The target is the bacterial putative N-acetyltransferase YjaB.

Target sequence: MIRSYTPNDIETILNIWLNASVKAHNFIAADFWDSQIDNMRNIYIPNSETYIYEIQSKITGFYSLVDNTLAALFVDPEFQGQGIGKQLLEHAKSQRSPLNLTVYKENVSSYQFYLSQGFHLLKEQSDNHTGHIECLMSTNIKNTHPHP

Starting binder: KKLYLNETFAAIFRHILRKTLGPEFRFIDSGPAEDKPRGLKGWWFIFEYKGATYLVIVYSDVTFELYRLDDKSTEEEYEELRSKIEEIVKQFR

Co-folded model of the target and the binder:
């Protein structure tokens, strides 16, 4: 179901990333996402820890971590609405504490999803390139535990 | 060629810095930057390396500037670091 990324997965997850990014970000031109494919392939994914959601040998979604940052979480649009994103996120949260991310404020559904999943807004900031507001979010500032 | 400088880029660049520079690297802070006369967007990073503190600014045209923020490094140490940063930045071209 969820497994580690292998290099043979690269073109499939790039297609998922592109399709999902364009769909989720109608306030940003589609050719921006196209222009980033080579960086994703050659730099971002190879320097990330990536996990795959797979159904009967079909890759349906993935997430990527860089240290404590959730740098990517994407589900193939054809498979959205089936709880795959939540399962990927829960797997990511089990791997890192705290877990941090950014999401555009105008991507309301994703922002609300992360709020529902235990993330809190830390601050808003303007994206230098687009002028759109980004939300920096985190699962938590405090450990629930403590000392034995 | 245009490099988008955002929080994802910053996380990746910091990770590559740590991997390349090793245990004597200590990240301090980063944030957006801009060179308005040239219309370049940028991202700045402040870090310690071998006891000295540095500022690197990476720009959207895939160039960079490296500044010493104290006087704790020799010219040779600065040039060695600059060469390593150049190799990192070239990965984004």
């Amino acid at each position: 179901m969820i497994r580690s990324y292998t290099p043979n997965d690269i073109e499939t997850i790039l297609n998922i990333w592109l399709n999902a990014s364009v769909k989720a970000h109608n306030f940003i031109a589609a050719d921006f996402w196209d222009s980033q494919i080579d960086n994703m392939r050659n730099i971002y994914i190879p320097n990330s820890e990536t996990y795959i959601y797979e159904i009967q040998s079909k890759i349906t979604g993935f997430y990527s971590l860089v240290d404590n940052t959730l740098a990517a979480l994407f589900v193939d649009p054809e498979f959205q609405g089936q709880g795959i994103g939540k399962q990927l996120l829960e797997h990511a949260k089990s791997q890192r504490s705290p877990l941090n991310l950014t999401v555009y404020k105008e991507n309301v559904s994703s922002y609300q999803f992360y709020l529902s999943q235990g993330f809190h807004l830390l601050k808003e900031q303007s994206d230098n390139h687009t002028g759109h507001i980004e939300c920096l979010m985190s699962t938590n500032i405090k450990n629930t535990h403590p000392h034995p | 060629k245009k490099l988008y400088l955002n929080e994802t880029f910053a996380a990746i660049f910091r990770h590559i810095l740590r991997k390349t520079l090793g245990p004597e690297f200590r990240f301090i802070d980063s944030g957006p930057a801009e060179d308005k006369p040239r219309g370049l967007k940028g991202w700045w990073f402040i870090f310690e390396y071998k006891g000295a503190t540095y500022l690197v600014i990476v720009y959207s045209d895939v160039t960079f500037e490296l500044y010493r923020l104290d006087d704790k490094s020799t010219e040779e140490e600065y040039e060695e670091l600059r060469s390593k940063i150049e190799e990192i930045v070239k990965q984004f071209r």

Every structure and binding outcome here is a computed prediction, not a measurement.

What does I to Y at position 12, in the binder's first helix, do?

Result: The mutant ranks higher and becomes the template, the best design so far and the basis for further replacements. Isoleucine packed against target Y44 and V66. Tyrosine keeps both, reaches N47 and A71, and hydrogen-bonds to S48, suggesting a site suited to a large ring with a polar tip.

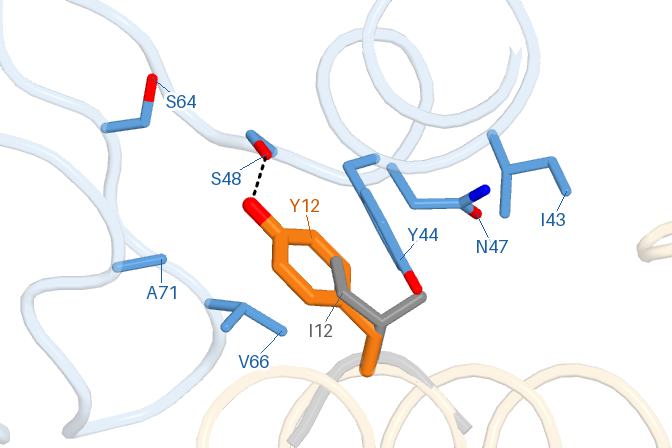
I to Y at position 12 near target Y44, S48 and V66, with the old side chain gray, the new one orange and target residues blue. Each close-up shows one of several predicted models, with close polar atoms joined by dashes; some don't hold up in repeat predictions, and the text doesn't count them.

How does Y to S at position 4, in the binder's opening loop, fare?

Result: It is predicted to bind worse, so the template stays. Serine hydrogen-bonds to target D127 but gives up the ring's packing against F32 and H129, while binder E7 loses target T102 and Q125. The new polar contacts apparently cannot compensate.

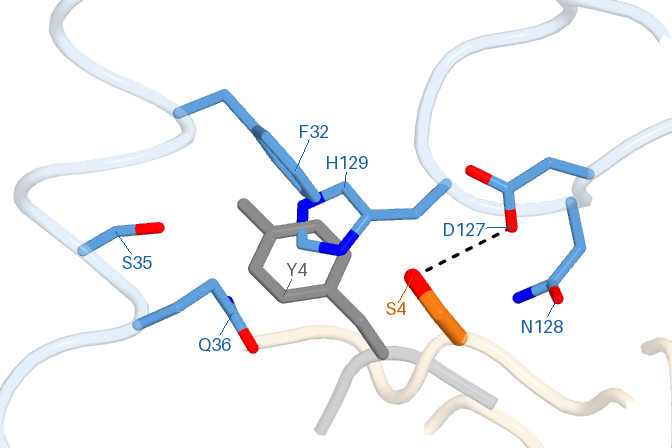
Y to S at position 4, with target F32, D127 and H129.

What follows from R to W at position 18, in the first helix?

Result: The rank holds about level, and arginine is kept. A salt bridge with target D67 gives way to packing against P148, perhaps an even trade.

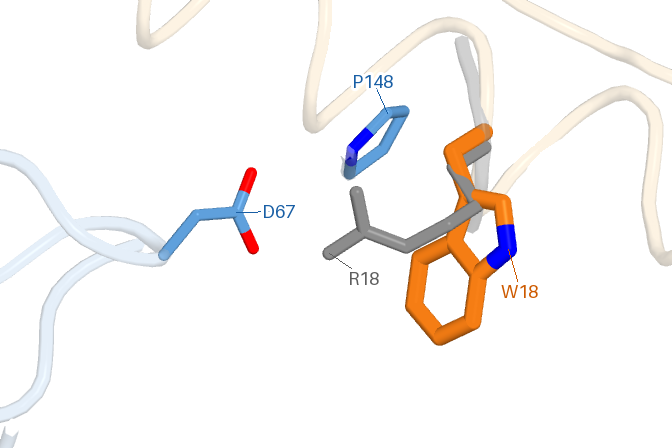
R to W at position 18, with target D67 and P148.

What about I to F at position 16, in the first helix, with K to N at position 41, in the second strand?

Result: This is a predicted gain, and both replacements enter the template. Phenylalanine keeps isoleucine's contact with target N47 and extends to I43, a natural hydrophobic partner. Position 41 shifts from target N128 to H129, and binder K19 loses its hydrogen bond to N47. Neither replacement can be credited alone.

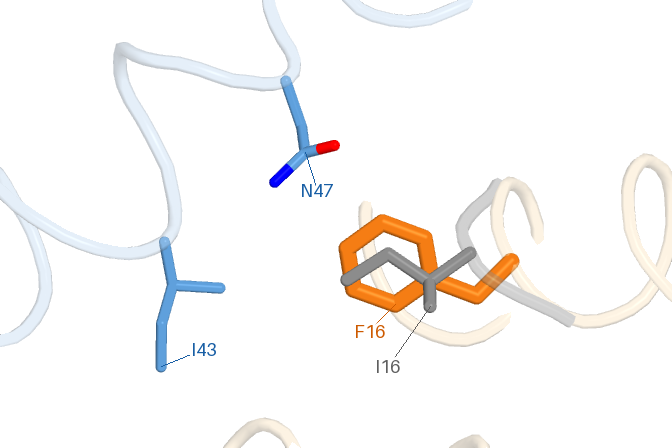
I to F at position 16, with target I43 and N47.

How does the opening loop take Y to I at position 4 with N to R at position 6?

Result: No clear change is predicted, and neither is adopted. Isoleucine preserves tyrosine's packing against target F32, Q36 and H129. Where asparagine only grazed the target, arginine lies against F32, Y104 and D127 and forms a salt bridge with E134. These additions bring no evident benefit, although opposing effects could be cancelling.

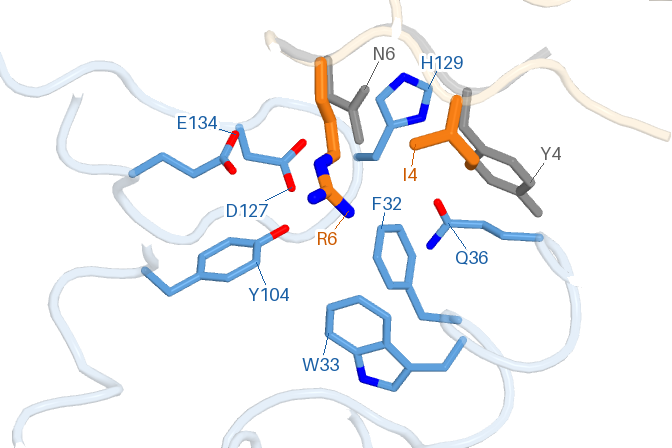
Y to I at position 4 and N to R at position 6, with target F32, H129 and E134.

What happens with Y to R at position 12 and F to L at position 16?

Result: The mutant is far less likely to bind, by the model, and is dropped. The old rings covered target I43, Y44, N47, V66 and A71. The mutant cannot be placed reliably, so its contacts are unknown, but a charge in this largely hydrophobic patch is a plausible liability.

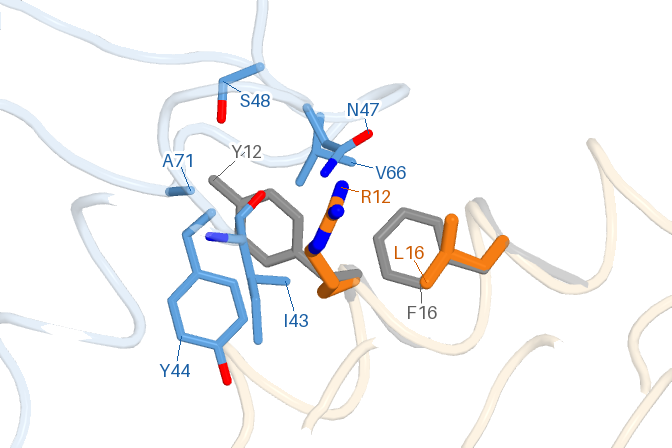
Y to R at position 12 and F to L at position 16, laid onto the earlier pose near target I43, Y44 and V66.

And Y to I at position 12, together with N to Y at position 41?

Result: A large predicted loss leaves the template in place. Isoleucine still meets target Y44 and V66 but loses A71 and the S48 hydrogen bond, and binder F16 leaves target I43. Y41 keeps target H129 and adds a hydrogen bond to the N128 backbone. Undoing the earlier gain at position 12 probably contributes, though Y41 may also cost something.

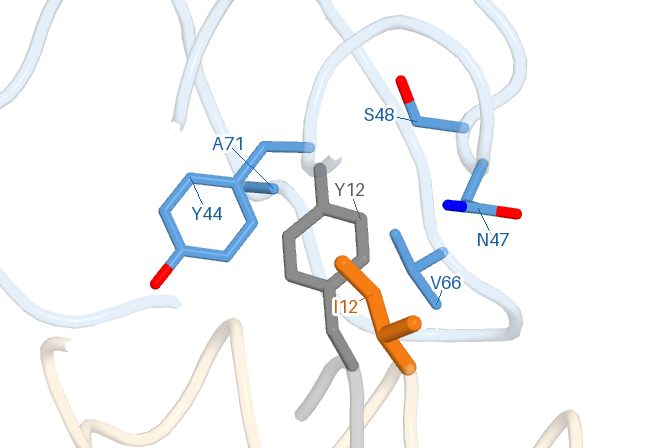
Y to I at position 12, with target Y44, S48, V66 and A71.

Does K to E at position 1, the binder's N-terminus, matter?

Result: It ranks about the same and is not retained. Neither residue holds a lasting contact with the target, which probably explains why reversing the charge does little.

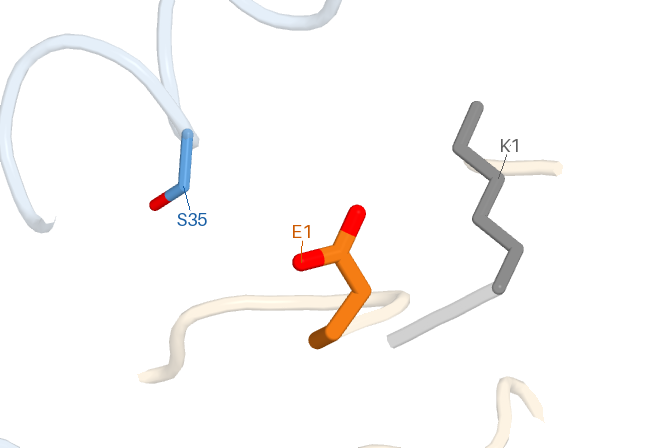
K to E at position 1 near target S35, with the old binder laid onto the new pose.

What does A to S at position 33, in the first strand, change?

Result: Predicted binding is essentially unchanged, so alanine stays. Both residues only brush target N128, and the added hydroxyl finds no partner on the target.

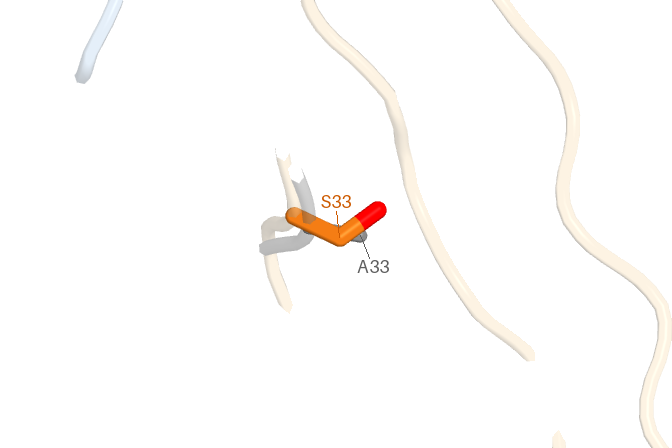
A to S at position 33, with no target residue close enough to draw.

What comes of K to Y at position 1 with F to D at position 92, in the second helix?

Result: The mutant ranks far lower and is discarded. Position 1 remains free of stable target contacts. F92 packed against target I43 and Y44, and the short, charged aspartate holds neither. That lost hydrophobic cover is the likelier cause, though it is not tested alone.

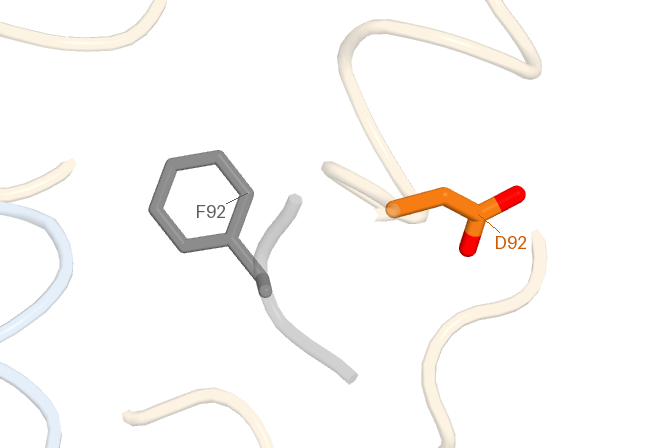
F to D at position 92, with the old binder laid onto the new pose and no target residue close enough to draw.

How do Y to T at position 4 and E to I at position 7, in the first helix, fare together?

Result: They are predicted to weaken binding, and the template stands. Threonine, like serine earlier, hydrogen-bonds to target D127 while abandoning F32 and H129, along with Q36. Isoleucine keeps target T102 and L136 and adds N100 and L101, but cannot make glutamate's hydrogen bond to Q125. Either loss could be responsible.

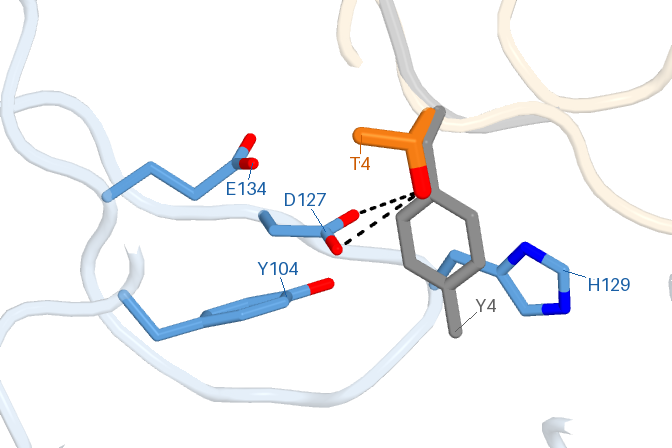
Y to T at position 4 near target D127 and H129, with the old binder laid onto the new pose.

What about E to L at position 7 with H to T at position 15, also in the first helix?

Result: Predicted binding is much worse, so neither carries forward. Leucine retains target T102 but loses L136 and the Q125 hydrogen bond. Threonine reproduces histidine's packing against target V66 and D67 and its hydrogen bond to D67. The contacts point toward position 7 without fully explaining so large a drop.

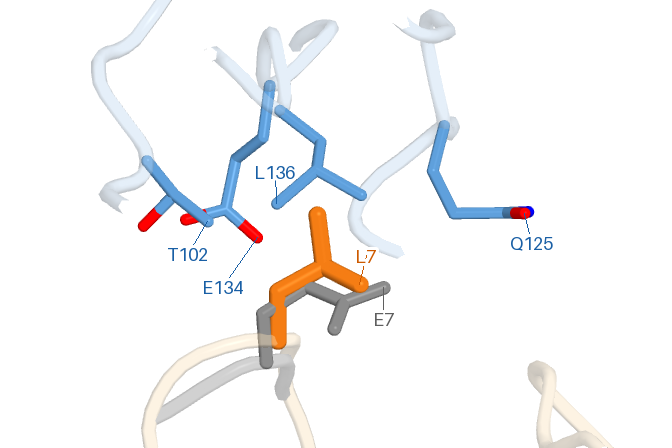
E to L at position 7, with target T102, Q125 and L136.

What does Y to Q at position 12 do by itself?

Result: This mutant is predicted to bind far more weakly, and tyrosine stays. Glutamine touches target Y44 and hydrogen-bonds to the N47 backbone, but loses V66, A71 and S48. Binder F16 also slips off target I43. A flexible polar side chain seems a poor substitute for the ring.

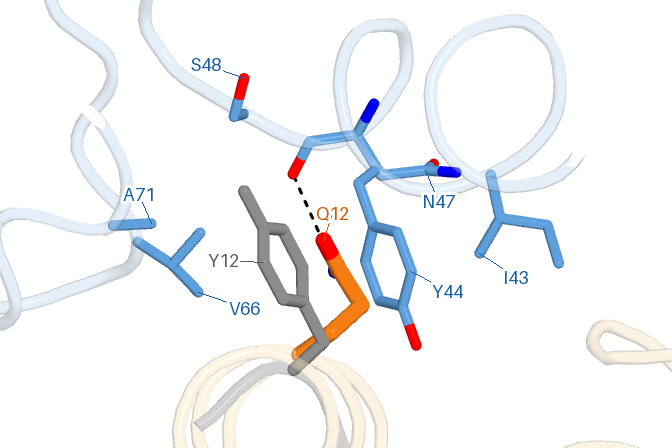
Y to Q at position 12, with target Y44, N47, S48 and V66.

How does the first helix take A to L at position 11?

Result: The replacement ranks lower and is set aside. Leucine extends alanine's contact with target T69 to V66 and A71, yet binder E7, P32 and N41 lose target L136, Q125 and H129, respectively. The extra bulk may nudge the binder out of position.

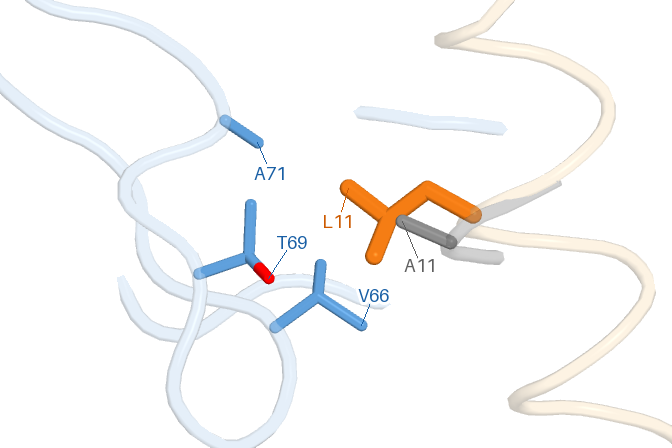
A to L at position 11, with target V66, T69 and A71.

What follows from T to V at position 8, in the first helix, with Q to M at position 91, in the second?

Result: The mutant is predicted to bind better and becomes the template. Threonine had no stable target contact, while valine grazes A71 and T102. Methionine brushes target I43, as glutamine did, and also N47. Less polar side chains may suit these margins, but such faint contacts explain little, and neither replacement is tested separately.

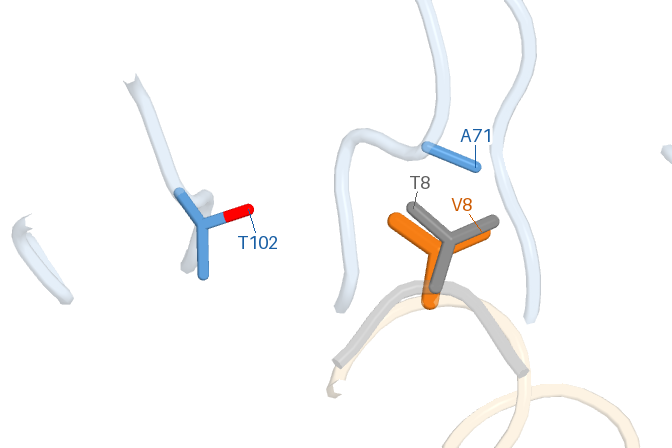
T to V at position 8, with target A71 and T102.

This template is the best design overall, ranking far higher than the start with a confidently predicted interface. It carries V8, Y12, F16, N41 and M91.

Final binder: KKLYLNEVFAAYFRHFLRKTLGPEFRFIDSGPAEDKPRGLNGWWFIFEYKGATYLVIVYSDVTFELYRLDDKSTEEEYEELRSKIEEIVKMFR

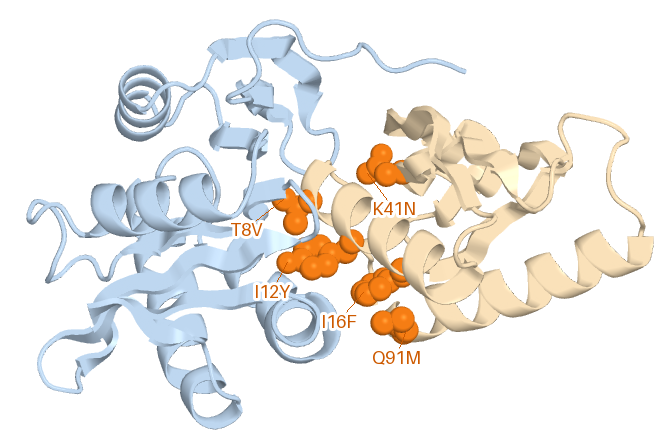
The final complex, with the target pale blue, the binder pale orange and side chains that differ from the start as orange spheres.

The predictions favor aromatic cover for the target patch around I43, Y44, V66 and A71. Binder Y12 has the strongest support, combining packing with a hydrogen bond to target S48. F16 and F92 complete that cover, though their evidence comes from paired replacements. Binder position 4 appears to need hydrophobic bulk against target F32 and H129, and position 11 favors alanine over leucine.

Around this core, the modelled interface pairs binder E7 with target Q125, binder H15 and R18 with target D67, and the binder's L5 backbone with target H129. The predictions argue against small polar residues at position 4, hydrophobic replacements for E7, losing the ring at 12 and an acidic residue at 92. They also give no reason to pursue an extra contact that costs established ones.